# Side-chain changes in a nanobody modelled against a ketosteroid isomerase-like protein

The target was a ketosteroid isomerase-like protein from Sphingobium boeckii.

Target sequence: MPRLGFSCDQSILWRHSMRDAKAQEISDGILQMYRSRDAGFLAKMAADDFVFWDNVSVVEKTVDTIMTEFNQHVGQFESLDATPVRFEPLSDGFLLQYVVQGFVERDESAKDQHVCLIVRLKEGRIARIDEYCDSGG

Starting nanobody, numbered sequentially rather than by an antibody scheme: EVQLVESGGGLVQAGGSLRLSCAASGSTSPSYSTRWYRQAPGKQRELVASIRYDGSTNYVDSVKGRFTISRDNAENTLYLQMNSLKPEDTAVYYCWDYVGFFPGFDYWGQGTQVTVSS

Predicted starting complex, target first:
């Protein structure tokens, strides 16, 4: 058995595995925001130049703005959860598809809404989130 | 709780002008709203105007050249300047906000009535 440690191929696979594991951890943290009803994870993980953008409003938002919006609106839901559909690591981040499952007591209705995030990471922190969804309107 | 509040509606004669405002109450956050909608009696709510962060705008054909959407980010306020008003513009006007991470949940103000008499 060789005594010299990893080959070049094994070193590359190790770095990709560590990068992918970090991306998965951040993906899980985003989903957990729905279950905990708190977007503080974004402030914890945001890079200094963090930007949130969505295809509905087309407004670029700071971490403080999007965290405030999230936290102000979670109380409208009697139940709220998020279920992952697809996670794909990318060279500079990841793609996450999931379903937001919410019931709004006021309307006595349940909604399953599909979200796709394209997340760019920089040095293990979130530099950008591009949200794509079907607004229906 | 943050609520969108529209103001500036009223009764006006055809050819007149009104300026609508939309602001979030109970918050010092930047303006959330980038769109105006309207709903006439018996009709579906329709998009009237929108403004992007870069200042670019879009309008429904029936109001082009007469209505101007603008936003004052320092005061967190969305505006709709409505000139050359027609009876067909009579409707309740709503500003609208999208809350990121919550697709399918639209946040509307209570609306402000605009009535244009001939």
């Amino acid at each position: 058995m060789p005594r010299l440690g990893f080959s070049c191929d094994q070193s590359i696979l190790w770095r990709h595995s560590m990068r992918d594991a970090k991306a998965q951890e951040i993906s899980d943290g985003i989903l957990q925001m729905y279950r905990s009803r708190d977007a503080g994870f974004l402030a914890k993980m945001a890079a200094d130049d963090f930007v949130f953008w969505d295809n509905v409003s087309v407004v670029e938002k700071t971490v403080d703005t999007i965290m405030t919006e999230f936290n102000q609106h979670v109380g409208q839901f009697e139940s709220l959860d998020a279920t992952p559909v697809r996670f794909e690591p990318l060279s500079d981040g990841f793609l996450l598809q999931y379903v937001v499952q919410g019931f709004v007591e006021r309307d006595e209705s349940a909604k399953d809404q599909h979200v796709c995030l394209i997340v760019r990471l920089k040095e293990g922190r979130i530099a950008r989130i591009d949200e794509y969804c079907d607004s229906g309107g | 709780e943050v609520q969108l509040v529209e103001s500036g509606g009223g009764l006006v004669q055809a050819g007149g002008s009104l300026r609508l405002s939309c602001a979030a109450s109970g918050s010092t956050s930047p303006s959330y709203s980038t769109r105006w909608y309207r709903q006439a009696p018996g009709k579906q709510r329709e998009l009237v105007a929108s403004i992007r962060y870069d200042g670019s705008t879009n309008y429904v054909d029936s109001v082009k050249g007469r209505f101007t959407i603008s936003r004052d980010n320092a005061e967190n306020t969305l505006y709709l300047q409505m000139n050359s008003l027609k009876p067909e513009d009579t409707a309740v006007y709503y500003c609208w906000d999208y809350v990121g991470f919550f697709p399918g949940f639209d946040y509307w103000g209570q609306g402000t009535q605009v009535t244009v008499s001939s």

All structures and outcomes described here were computed, not measured, with each design judged at its predicted interface.

Variant 1. The binder received Y98→L, P103→L and Y107→H, all in CDR3. Y98 had lain against target D54, V56 and C133 and hydrogen-bonded to E131, P103 had rested on target Q113, V115 and C133, and Y107 had grazed target H73. Predicted affinity decreased relative to the starting design, which remained the baseline. The variant could not be placed reliably on the target. Losing the tyrosine's hydrogen bond or the proline's rigidity may have mattered, but the changes were not separated.

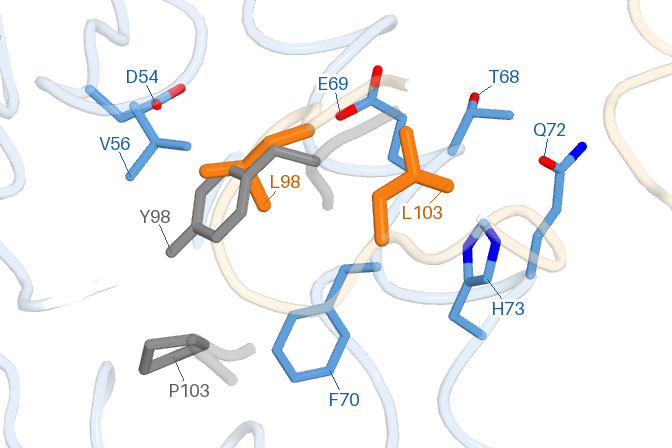
P103→L and Y98→L laid onto the earlier pose near target D54, V56, E69 and H73, with old side chains gray, new ones orange and target residues blue. These views use one predicted model apiece and draw its polar contacts as dashes; a bond that most other predictions lack is treated as absent in the text.

Variant 2. Y98→I alone replaced the binder tyrosine that reached target D54, V56, C133 and E131. The variant was a weaker predicted binder than the baseline and was dropped. Its position on the target was uncertain. Isoleucine offers neither a flat ring nor a hydroxyl for E131, so hydrophobicity alone seemed insufficient here.

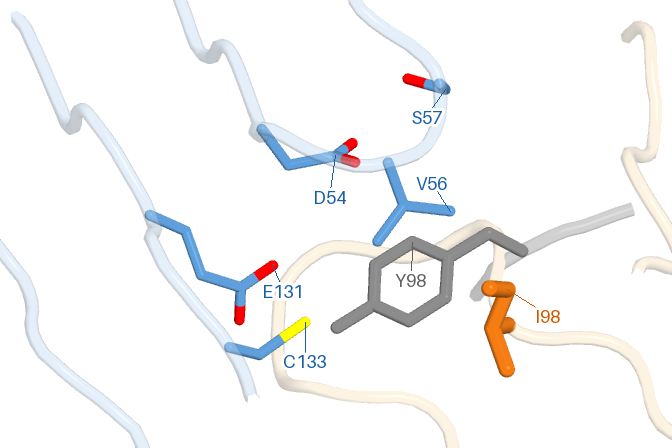
Y98→I with target D54, V56, E131 and C133.

Variant 3. F105→N changed a binder CDR3 residue that had leaned on target Q76. The predicted consequence for complex formation was a loss, and F105 was retained. No dependable binding geometry emerged. A small polar amide probably could not replace the broad nonpolar surface of the ring.

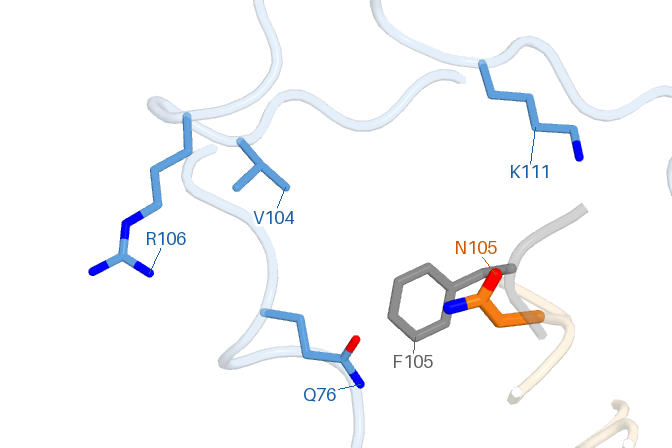
F105→N with target Q76, V104, R106 and K111.

Variant 4. S29→A removed a hydroxyl from binder CDR1, where the serine had only brushed target T68 and Q72. The computed verdict on binding was essentially no change, and the baseline kept its serine. Alanine still brushed T68, suggesting that this peripheral hydroxyl contributed little in that pose.

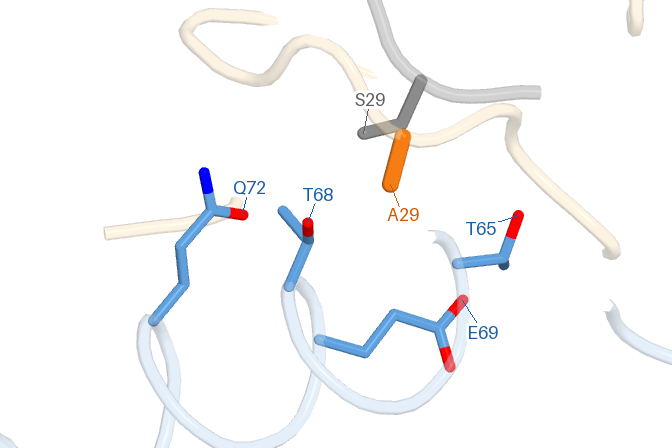
S29→A with target T65, T68, E69 and Q72.

Variant 5. Y32→K and R35→M in CDR1 were combined with V99→Q in CDR3. Binder Y32 had covered target T65 and E69, R35 had slight contact with target V56 and G137, and V99 had sat against target E69 and H73. The variant was predicted to engage the target less strongly than the baseline did and was discarded. Its placement was unresolved. Replacing two packing residues with flexible polar ones may have loosened the hold on the target helix, although no single change could be blamed.

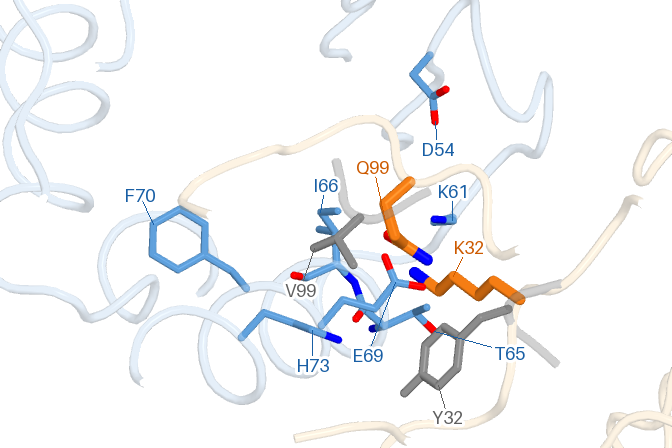
Y32→K and V99→Q laid onto the earlier pose, with target T65, E69 and H73.

Variant 6. Y98→W put a larger ring in place of the binder tyrosine that touched target V56 and C133 and bonded to E131. Modelled affinity fell relative to the baseline, so tyrosine stayed. The complex had no trustworthy arrangement. Tryptophan is bulkier and carries its hydrogen-bond donor elsewhere, which may have prevented it from packing and reaching E131 together.

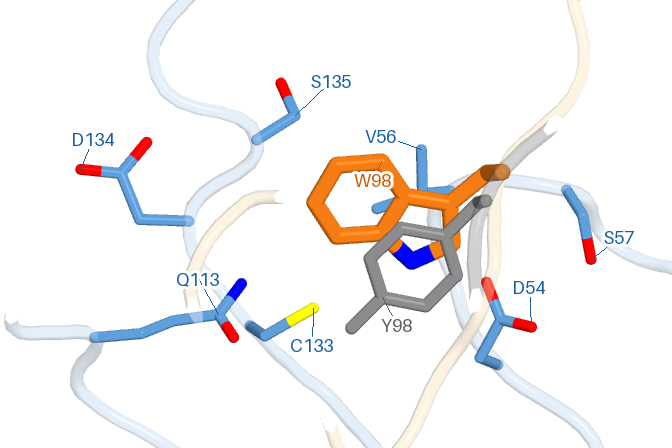
Y98→W with target D54, V56, Q113 and C133.

Variant 7. Y98→F removed only the hydroxyl from the same binder residue, the group able to bond to target E131. This variant was a weaker binder in the prediction and was not kept. Again, no reliable pose was found. With isoleucine and tryptophan also disfavored, the likeliest inference was that the site needed a hydroxyl presented at the tip of a tyrosine ring.

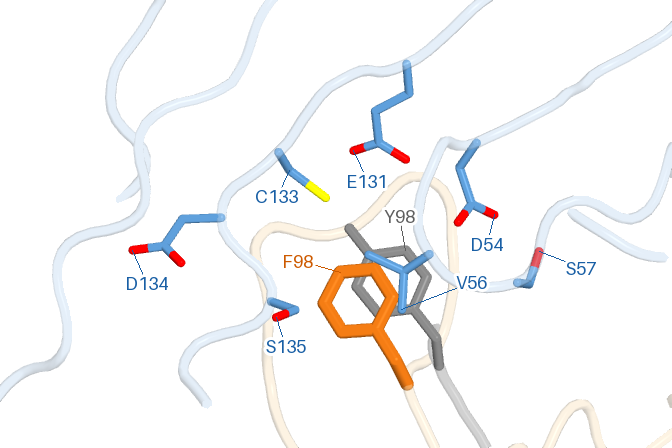
Y98→F with target D54, V56, E131 and C133.

Variant 8. S27→R in CDR1 accompanied W96→K and G100→S in CDR3. Binder S27 had skimmed target Q72, W96 had packed against target V56, and G100 had lain loosely near target F52, I66, E69 and E131. The computed effect on complex formation was a gain, and all three changes entered the baseline. S100 met target F52 and hydrogen-bonded to D54 and K61, whereas R27 had no persistent partner and K96 only grazed target G137. Binder F105 gained target K111, while binder R52 lost target V58. The serine's bonds to charged side chains offered a plausible explanation, but its contribution was not isolated.

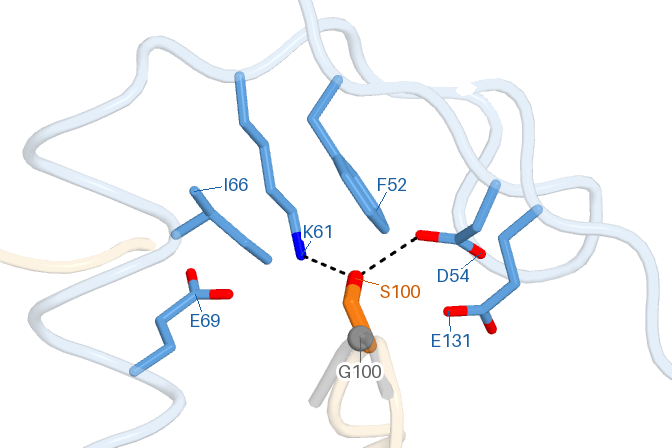
G100→S with target F52, D54, K61 and E131.

Variant 9. V99→L, F102→W and Y107→S altered CDR3. Binder V99 and Y107 had both rested on target H73, and F102 had nestled among target Y34, F70, H73, V74, F77 and L80. The prediction for binding was a large loss, and the baseline was unchanged. The binder could not be positioned with confidence. Tryptophan may have overfilled the largely hydrophobic pocket, though the two changes beside H73 could also have been responsible.

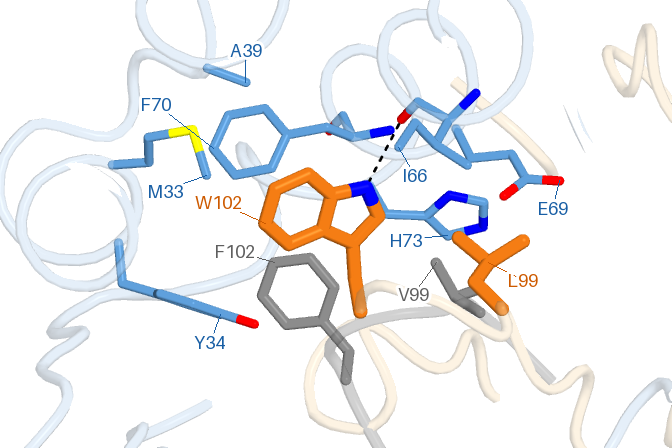
F102→W and V99→L with target M33, Y34, F70 and H73.

Variant 10. T34→Q changed a binder CDR1 residue with no lasting target contact. The variant was predicted to engage the target far more strongly than the baseline did, and it became the new baseline. Glutamine made no lasting contact either, but the pose shifted. Binder T28 gained a hydrogen bond to target Q72, and binder S29 and Y32 settled against target E69. Packing was lost between binder Y53, Y98 and S100 and target V58, D54 and F52, respectively. An indirect effect on loop conformation was possible, but the contacts did not explain the size of the gain.

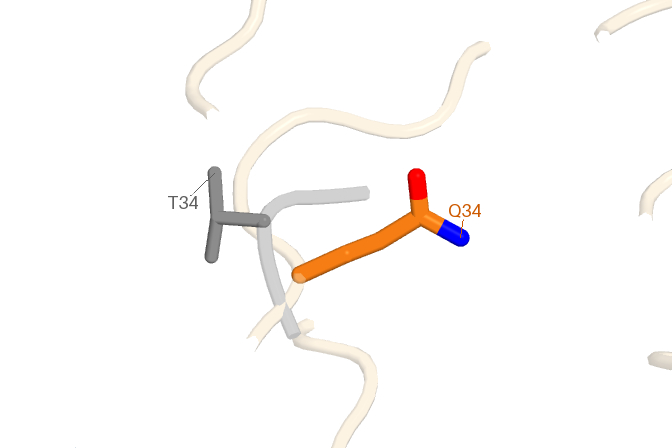
T34→Q, with no target residue close enough to be drawn.

Variant 11. S33→A changed the neighboring CDR1 residue, which had lightly touched target V56. Predicted affinity decreased sharply against the baseline, and S33 was retained. Alanine packed against target V56 and S57 in a shifted pose. Despite some added contacts elsewhere, binder K96 lost its hydrogen bond to the target G136 backbone, and binder Y98 lost a hydrogen bond to target D54 and packing with S135. The serine may have supported the loop arrangement, and closer local packing did not compensate.

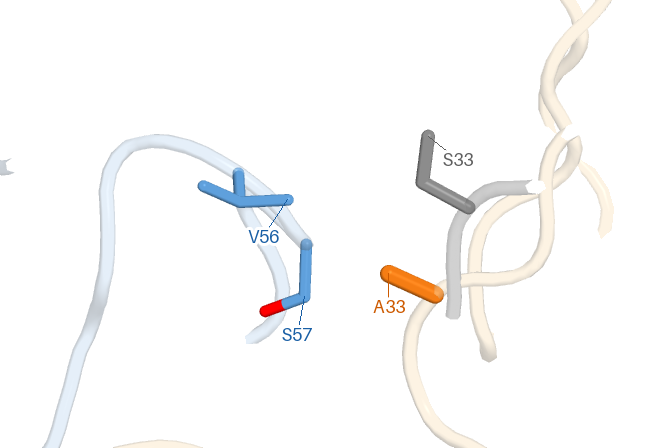
S33→A with target V56 and S57.

Variant 12. D106→Y replaced a binder CDR3 aspartate that had hydrogen-bonded to target S135 and the G136 backbone and, through its own backbone, to target K111. The variant was computed to be a weaker binder than the baseline and was set aside. The pose moved, with tyrosine lying against target F103 and bonding to E105. Binder R35 gained bonds to target S135 and binder R45 a salt bridge to target E105, while binder K96 lost its bonds to target S135 and G136. The compact carboxylate probably suited the target's polar C-terminal tail better than a bulky ring.

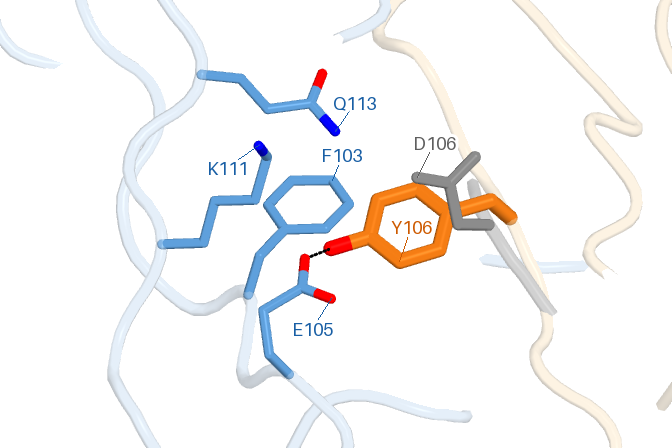
D106→Y with the old binder laid onto the new pose, near target F103, E105, K111 and Q113.

Variant 13. K96→S shortened a binder CDR3 residue that had hydrogen-bonded to target S135 and the backbone of S135 and G136. The modelled result for complex formation was a gain, and S96 was carried forward. Serine had no stable target partner, and the pose shifted again. Binder V2 and G26 reached target Q72, and binder R27 formed a salt bridge with target E69, while binder S29 and Y32 gave up some contacts. Releasing the lysine's hold on the tail may have let CDR1 settle more favorably along the target helix.

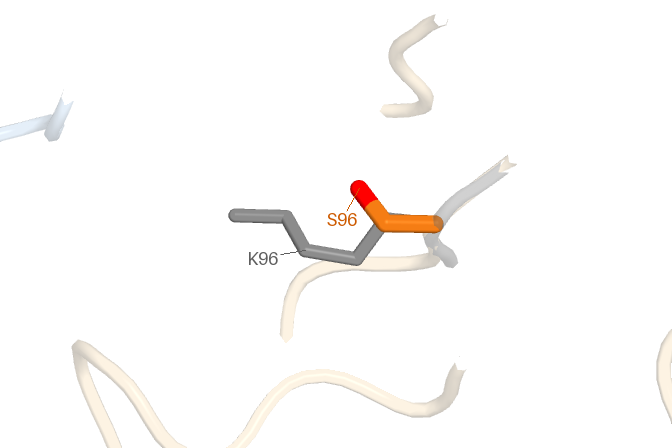
K96→S with the old binder laid onto the new pose and no target residue close enough to be drawn.

Variant 14. Y107→L replaced a binder CDR3 tyrosine that now both packed against and hydrogen-bonded to target H73. Binding was predicted to suffer, and the baseline stood. Leucine kept the packing but could not form the bond. Binder G26 and T28 lost backbone bonds to target Q72, and the salt bridge from binder R27 to target E69 disappeared, although other CDR1 and CDR2 contacts formed. The tyrosine may thus have helped align the binder with the helix.

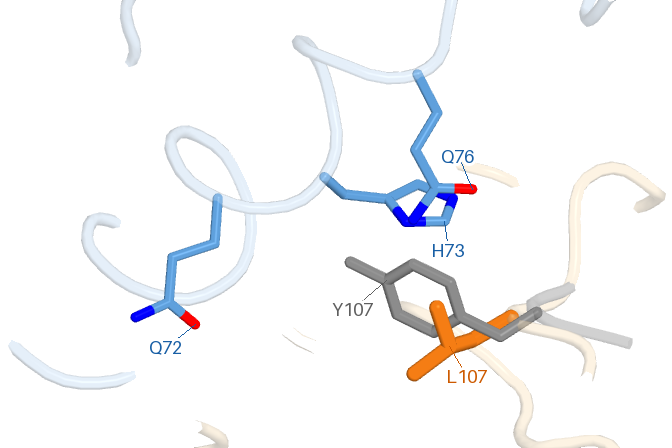
Y107→L with target Q72, H73 and Q76.

Variant 15. T28→N in CDR1, R52→A in CDR2 and Y107→G in CDR3 were made together. Binder T28 had bonded to and packed against target Q72, R52 had bonded to the target V56 backbone and lain along S57 and V58, and Y107 had held target H73. The variant engaged the target far less strongly than the baseline in the prediction and was rejected. N28 and A52 had no consistent contacts, G107 scarcely reached H73, and the R27 salt bridge was lost. Weakening three attachment points at once probably explained the loss, but their shares were unknown.

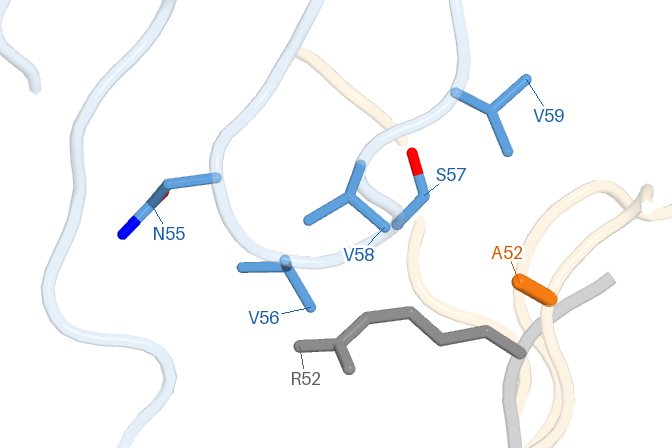
R52→A with target N55, V56, S57, V58 and V59.

The best design overall was variant 13, carrying S27→R, T34→Q, W96→S and G100→S relative to the start. Its predicted binding was far stronger than that of the starting design, and its interface was modelled with confidence.

Final sequence: EVQLVESGGGLVQAGGSLRLSCAASGRTSPSYSQRWYRQAPGKQRELVASIRYDGSTNYVDSVKGRFTISRDNAENTLYLQMNSLKPEDTAVYYCSDYVSFFPGFDYWGQGTQVTVSS

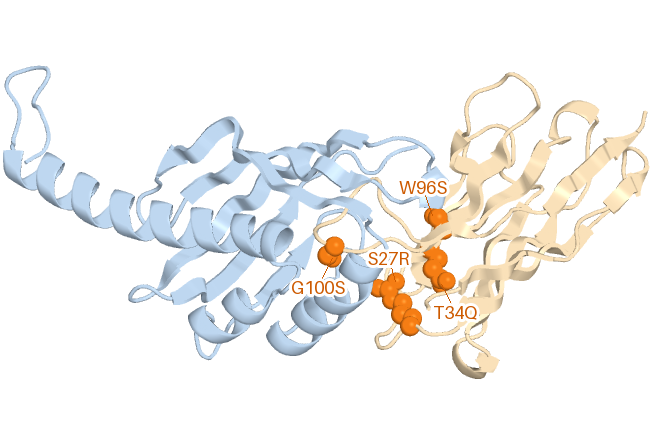
The whole final complex, with the target pale blue, the binder pale orange and side chains that differ from the start as orange spheres.

The predictions favored an aromatic CDR3 core. Binder F101, which was never varied, sat among target M33, Y34, L42, F52, I66, F70 and L117. Binder F102 occupied the adjoining pocket by target F70, V74, F77 and L80, and binder F105 lay against target F77, V100 and Q113. Polar partners surrounded this core: tyrosine at binder 98 for target E131, serine at 100 for target D54 and K61, and tyrosine at 107 for target H73. Binder R27 and T28 addressed target E69 and Q72 on the helix, while binder R52 held the target V56–V58 loop. Glutamine at binder 34 and serine at 96 were preferred despite making no steady target contact.

The predictions argued against replacing binder Y98, even with another aromatic residue, and against asparagine at 105, tyrosine at 106, leucine at 107 or alanine at 33. Enlarging F102 and trimming R52 were disfavored only in combination with other changes, so those cautions were less certain.